# Side-chain substitutions in a minibinder against a DUF4440 protein

An arginine on a loop of the target, a DUF4440 domain-containing protein from Enterobacterales, meets both a tyrosine and a proline of the starting minibinder. The 91-residue binder approaches this site mainly through its fourth helix and C-terminal tail. All structures and binding effects described here are computed, not measured.

Target sequence: MTVVLDEIKALECSLHGVRRKDKLWLEKVLHADFREITRSGVMVDRQQTVAALTAETQDLRLEAEGFQLQTLNESCVILTYKTFLNRGNENRRYTLRASCWTNAGGTGWQMIFHQGTPAAETLTCG

Starting binder: SPPPEAYFSAADLAVIANGEPEEILKVLERRLNEALDANDREAAEGVVEVARRALIRVLADPSVSEEMKEEFKERRRHMRAQVYDQFPGPL

Folding the sequences together gives this model.
Amino acid sequence: MTVVLDEIKALECSLHGVRRKDKLWLEKVLHADFREITRSGVMVDRQQTVAALTAETQDLRLEAEGFQLQTLNESCVILTYKTFLNRGNENRRYTLRASCWTNAGGTGWQMIFHQGTPAAETLTCG
Amino acid sequence: SPPPEAYFSAADLAVIANGEPEEILKVLERRLNEALDANDREAAEGVVEVARRALIRVLADPSVSEEMKEEFKERRRHMRAQVYDQFPGPL
Repeated sequence: MTVVLDEIKALECSLHGVRRKDKLWLEKVLHADFREITRSGVMVDRQQTVAALTAETQDLRLEAEGFQLQTLNESCVILTYKTFLNRGNENRRYTLRASCWTNAGGTGWQMIFHQGTPAAETLTCG
Repeated sequence: SPPPEAYFSAADLAVIANGEPEEILKVLERRLNEALDANDREAAEGVVEVARRALIRVLADPSVSEEMKEEFKERRRHMRAQVYDQFPGPL
């Protein structure tokens, strides 16, 4: 596991728990041009994302696994992985995720793009 | 936005504050179902926050059995998952 993978994974996972509601942290981690296509198919920008996350009242704790890093160059990487929320005794429902991280400014890695897609593998014949 | 208590009647709040854990859960689940049926994100999120606060009190109460404490945790996780599924936000 590369030093870059460990760093990107830690930054990504920082948004799965308590720090996801910390405005100063979000402004450090999210690139100025950040955009996301959300799980509901809505395009949001950095300002909309910060406003929505800091307004969350839930104690959200996403579990993440299956990280793979694709290095495009020394300042640009794509991270793919999947998350689930602990639902108690119910089966897991995954969200497949991709994010693009950049360090082109030389001041640290920032997320410039994210997309979450509900996983289709949970389809049933019922 | 209003405090989470604003989404409950006074009678419901009295049960949440003073009732047995199962009675508390029934009030929370009923109110959550009403909010979800109404597609009311703020109310649904408020119910889940009150459920979280109630869990803290239940876990701290020595008169509540370990079995009931685990059941309360389980039903709170389920309520949280219902809101997460119906009202997806960024990230």

Every substitution is in the binder, and each candidate is built on and compared with the working design, the best found up to that point.

## Ala81→Ile + Val83→Ala

With Ala81→Ile + Val83→Ala, both in helix 4, the modelled interface deteriorates. Isoleucine keeps alanine's contact with target Arg87, but shortening residue 83 gives up target Gln58, and binder Glu74 loses contacts with target Gly88 and Asn89. Added bulk at 81 or lost packing at 83 could be responsible. Neither substitution is kept.

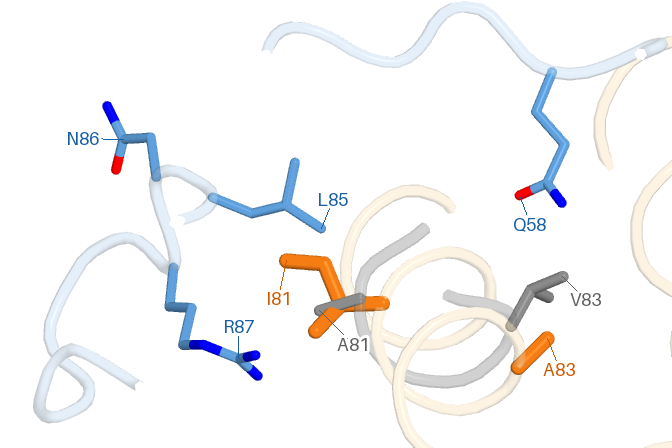
Ala81→Ile + Val83→Ala near target Gln58 and Arg87, with old side chains gray, new ones orange and target residues blue. Dashes in these pictures mark polar contacts in a single prediction; a bond that most other predictions lack is treated as absent in the text.

## Glu45→Met + Glu49→His

Glu45→Met + Glu49→His makes the modelled interface deteriorate sharply. Both glutamates, in helix 3, only graze target Thr57. The variant cannot be placed reliably on the target, so contacts offer no explanation, and the pair is dropped.

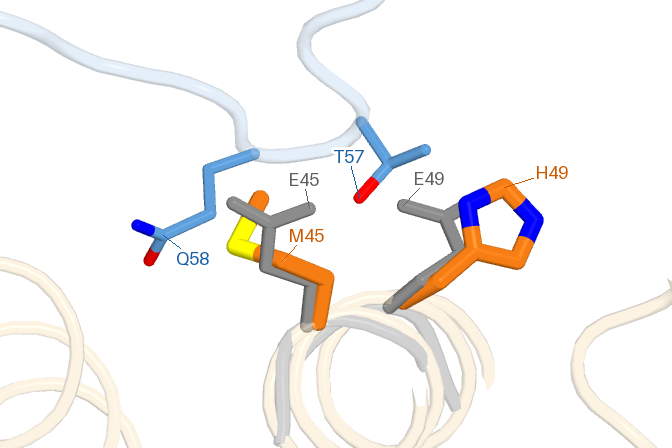
Glu45→Met + Glu49→His, laid onto the earlier design's pose beside target Thr57 and Gln58.

## Arg77→Leu

The modelled interface improves with Arg77→Leu. In helix 4, the arginine lies along target Asn86, Arg87 and Gly88; leucine retains the latter two, and binder Pro88 gains contact with target Ser40. Leucine may cover this loop without bringing a positive charge close to target Arg87. It enters the working design.

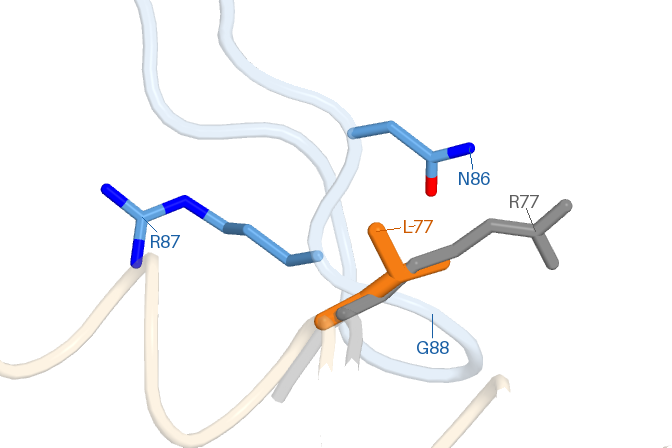
Arg77→Leu beside target Asn86, Arg87 and Gly88.

## Arg80→Tyr + Pro90→Asn

Under Arg80→Tyr + Pro90→Asn, the modelled interface deteriorates markedly. Tyrosine in helix 4 touches target Gln58, Leu60 and Leu85 but loses arginine's hydrogen bond to the target's Asp59 backbone. In the tail, asparagine leaves target Val44 and hydrogen-bonds to target Glu36 and Thr49, while binder Leu77 loses its loop contacts. The new bonds may not repay placing a polar group on a partly nonpolar patch, though either substitution could be at fault. Both are discarded.

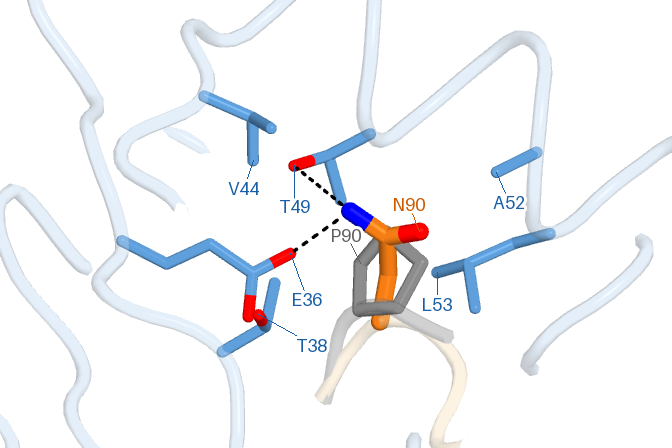
Pro90→Asn among target Glu36, Val44, Thr49 and Ala52.

## Leu77→Ala + Pro90→Lys

Leu77→Ala + Pro90→Lys also causes a large deterioration in the modelled interface. The binder shifts, and residue 77 exchanges target Arg87 and Gly88 for a backbone hydrogen bond to target Gln58. Lysine loses proline's packing against target Val44, Thr49 and Ala52, and merely brushes residues including target Arg20 and Arg97. Charge repulsion and the shortened side chain at 77 are both plausible causes. The working design stands.

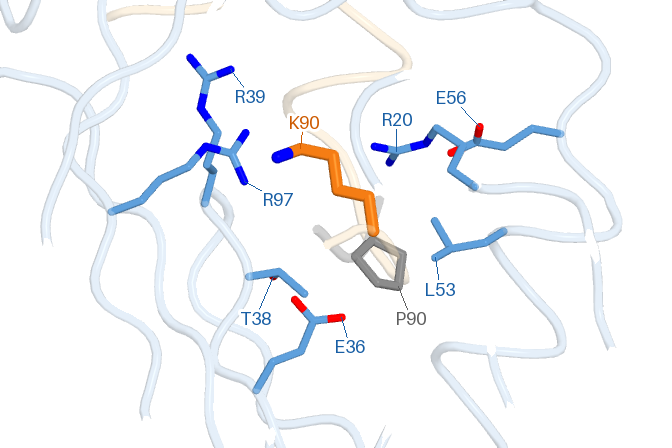
Pro90→Lys near target Arg20, Glu36, Leu53 and Arg97.

## Glu49→Val + Glu74→Asn

With Glu49→Val + Glu74→Asn, the modelled interface improves. Valine in helix 3 settles against target Thr57, which glutamate hardly reached. Asparagine in helix 4 keeps target Gly88 but releases Asn89. Binder Arg52 gains a salt bridge to target Asp59, and binder His78 trades target Glu90 for the Arg87 backbone. Better packing or reduced negative charge may help, but the credit cannot be divided. Both are carried forward.

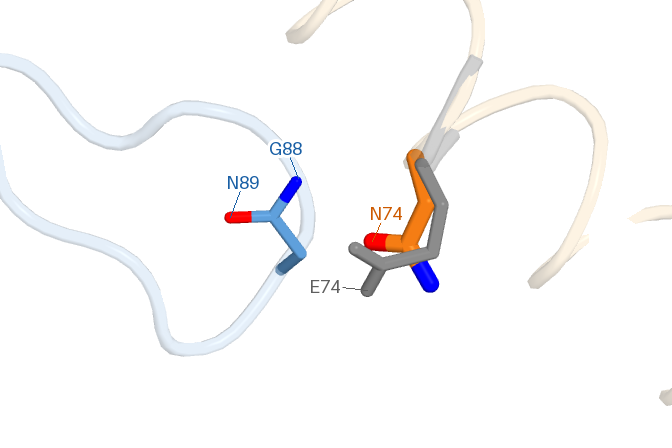
Glu74→Asn beside target Gly88 and Asn89.

## Asn74→Asp

Asn74→Asp leaves the modelled interface essentially unchanged. Aspartate retains target Gly88 and hydrogen-bonds to target Asn89, while binder His78 swaps its bond to the target's Arg87 backbone for one to Glu90. A short side chain here seems acceptable with or without charge. Asparagine stays.

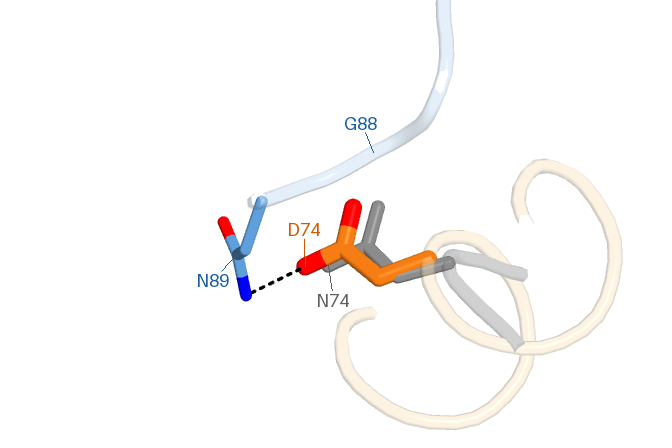
Asn74→Asp beside target Gly88 and Asn89.

## Pro90→Leu + Leu91→Glu

The modelled interface deteriorates severely with Pro90→Leu + Leu91→Glu. Leucine at 90 reaches target Thr38 and Gln48 but loses the backbone hydrogen bond to target Arg20. The terminal glutamate forms salt bridges with target Arg39 and Arg97, abandoning Leu91's packing against target Thr49, Leu53, Met111 and His114. Ion pairs probably cannot replace that burial, although residue 90 may share the blame. The pair is rejected.

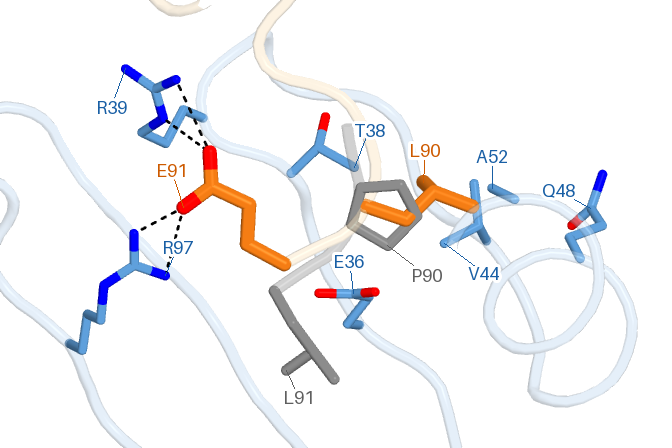
Pro90→Leu + Leu91→Glu among target Thr38, Arg39, Gln48 and Arg97.

## Asp85→Phe

On its own, Asp85→Phe makes the modelled interface deteriorate greatly. This helix 4 aspartate forms salt bridges with target Arg87 and Arg93, whereas phenylalanine only rests against Arg93. The neighbouring positive charges appear to need an acidic partner, and aspartate is retained.

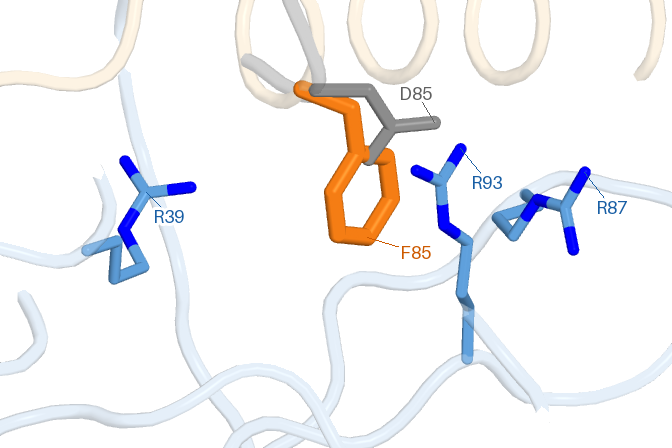
Asp85→Phe near target Arg39, Arg87 and Arg93.

## Asn74→Gln + Pro90→Leu

A steep deterioration of the modelled interface follows Asn74→Gln + Pro90→Leu. Glutamine adds a hydrogen bond to the target's Asn89 backbone. Leucine keeps proline's contacts and adds target Thr38, but binder Tyr84 loses its backbone hydrogen bond to target Arg39, and binder Arg80 leaves target Leu60. Its recurrence in poor candidates suggests that leucine is too large at 90, though it is never tested alone. Neither substitution is adopted.

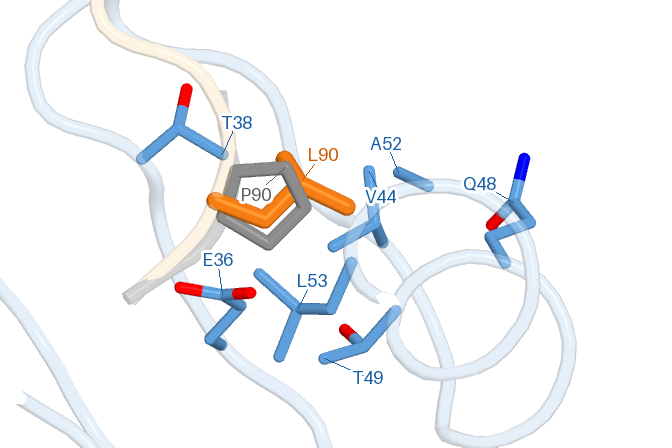
Pro90→Leu among target Thr38, Val44, Thr49 and Ala52.

## Val48→Leu

After Val48→Leu, the modelled interface is much the same. The longer helix 3 side chain makes firmer contact with target Gln58, but binder Arg52 loses its salt bridge to target Asp59. Gain and loss may cancel, and valine remains.

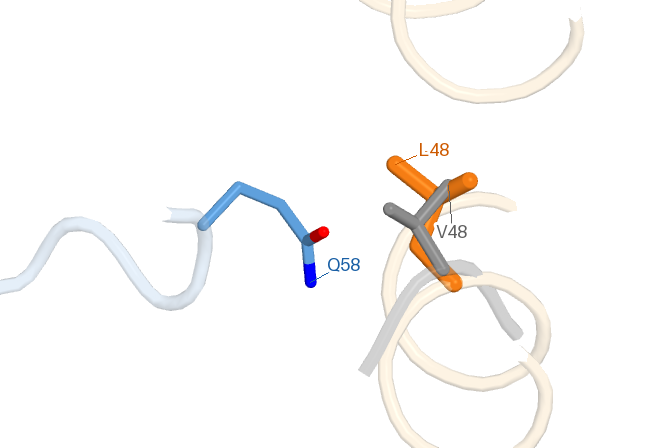
Val48→Leu beside target Gln58.

## Arg76→Lys

Arg76→Lys makes no appreciable difference to the modelled interface. The helix 4 arginine pairs with target Asp59, whereas lysine finds no lasting partner. Binder Arg52 also loses its bridge to Asp59, while new hydrogen bonds form to target Thr57 and Gln58. These salt bridges seem replaceable, but the working design keeps arginine.

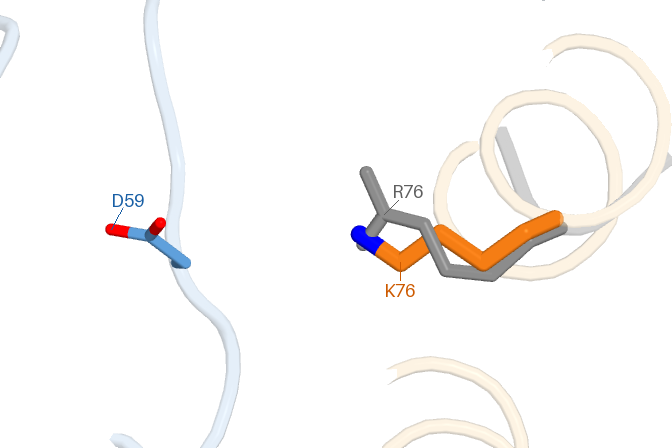
Arg76→Lys beside target Asp59.

## Val48→Ala + Gly89→Pro

Val48→Ala + Gly89→Pro improves the modelled interface. Alanine, like valine, only skims target Gln58, and the tail's light contacts at 89 move from target Thr38 and Arg39 to Arg20, Glu56 and Leu60. Binder Pro90 gains target Leu53, binder Leu91 gains target Phe34, and binder Glu45 makes a backbone hydrogen bond to target Gln58. Proline may stiffen the tail in a favourable shape, although its effect is not isolated. Both substitutions join the working design.

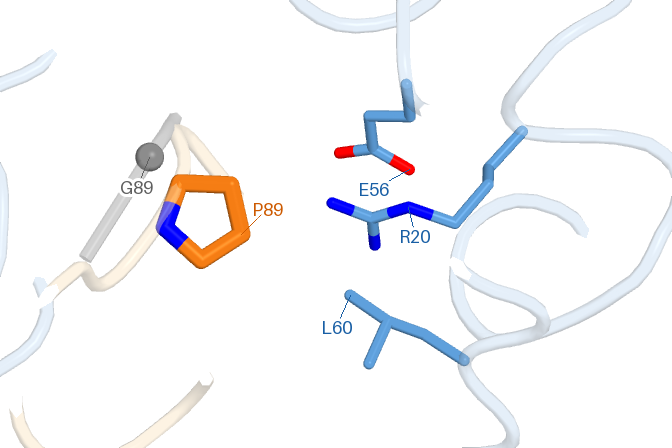
Gly89→Pro near target Arg20, Glu56 and Leu60.

## Pro90→Val

The modelled interface holds steady with Pro90→Val. Valine preserves the backbone hydrogen bond to target Arg20 and the packing against target Thr49, Ala52 and Leu53, and adds Val44. With proline now at 89, compact nonpolar shape seems to matter more at 90 than the ring itself. Pro90 stays.

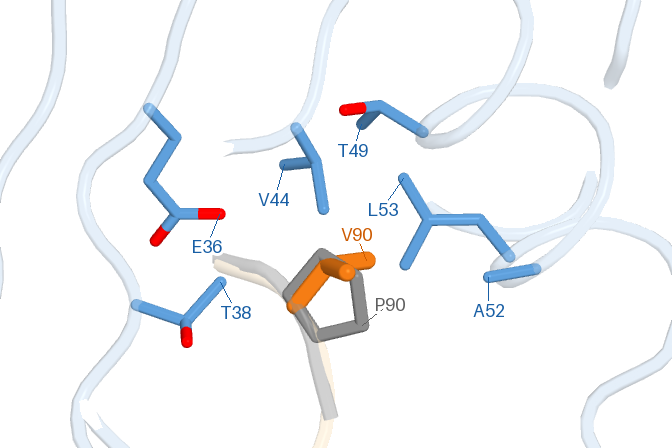
Pro90→Val among target Val44, Thr49, Ala52 and Leu53.

## Leu77→Met

Leu77→Met has little effect on the modelled interface. Methionine keeps leucine's contact with target Gly88 and extends to Asn86. Either uncharged side chain apparently suits this loop, and leucine is kept.

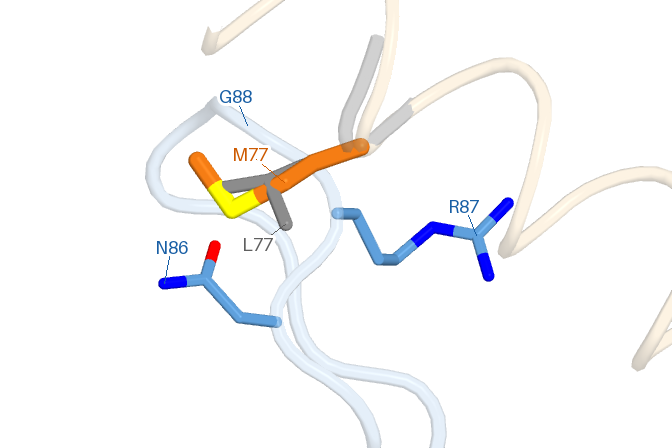
Leu77→Met beside target Asn86, Arg87 and Gly88.

## Arg52→Lys

With Arg52→Lys in helix 3, the modelled interface neither improves nor deteriorates. Lysine reproduces both the packing and the salt bridge with target Asp59, as expected of another long, positive side chain. Arginine remains.

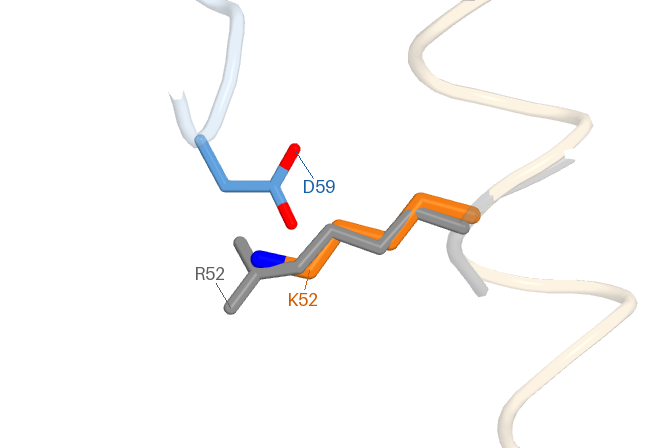
Arg52→Lys beside target Asp59.

## Glu45→Ala

Glu45→Ala leaves the modelled interface about where it was. Alanine loses the backbone hydrogen bond to target Gln58 and only grazes target Thr57, while binder Val83 gains contact with Gln58. The glutamate seems to contribute little, but the working design is unchanged.

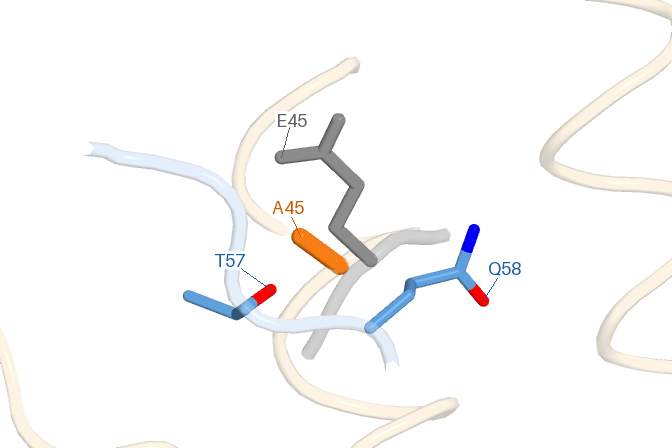
Glu45→Ala near target Thr57 and Gln58.

## Ala81→His

The modelled interface deteriorates strongly with Ala81→His. Histidine adds target Leu85 to alanine's contact with Arg87, yet binder Asn74 leaves target Gly88 and binder Arg76 loses its salt bridge to target Asp59. A larger residue may wedge helix 4 away from the target, which would also fit the isoleucine candidate. Alanine is retained.

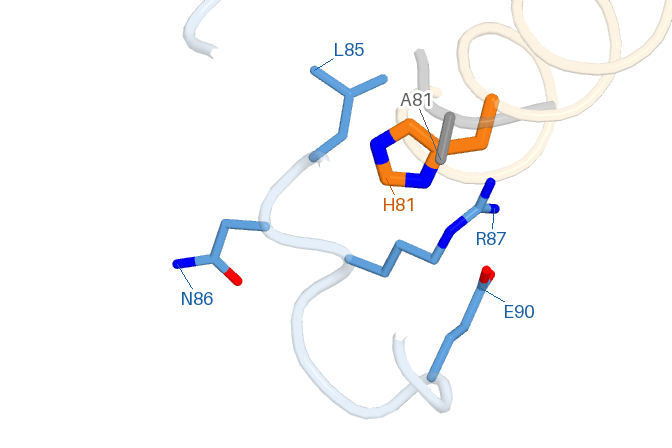
Ala81→His near target Leu85, Asn86 and Arg87.

## The resulting design

The best design carries Val48→Ala + Glu49→Val + Glu74→Asn + Arg77→Leu + Gly89→Pro. Its modelled interface is greatly improved over the start and is predicted with confidence.

Final binder: SPPPEAYFSAADLAVIANGEPEEILKVLERRLNEALDANDREAAEGVAVVARRALIRVLADPSVSEEMKEEFKNRRLHMRAQVYDQFPPPL

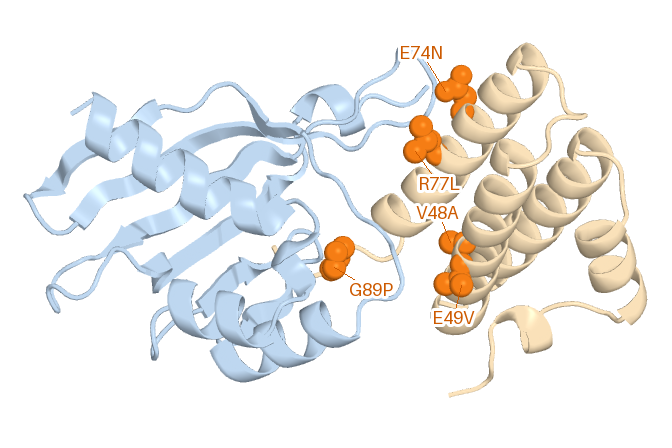
The final complex, with the target pale blue, the binder pale orange and side chains that differ from the start as orange spheres.

## What the target asks of a binder

Along helix 4, the predictions favor an acid at 85 facing target Arg87 and Arg93, a small residue at 81, and leucine or methionine at 77. Asparagine and aspartate serve equally at 74. Binder Tyr84, never varied, lies against target Arg39, Leu60, Leu62 and Leu85, while binder Arg80, varied only in a pair, engages target Asp59.

In the tail, they favor proline or valine at 90 against target Thr49, Ala52 and Leu53, and leucine at 91 against target Phe34, Met111 and His114, with the backbone bonded to target Arg20, Glu36 and Arg97. Pro89 with Ala48, and Val49 with Asn74, are supported only as pairs. Positions 45, 48, 52 and 76 tolerate the single substitutions tried.

The predictions argue against bulk at 81 and against replacing the acid at 85 with an aromatic ring. Less certainly, since these changes came in pairs, they disfavor larger or polar residues at 90, a charged side chain at 91, and Met45 together with His49.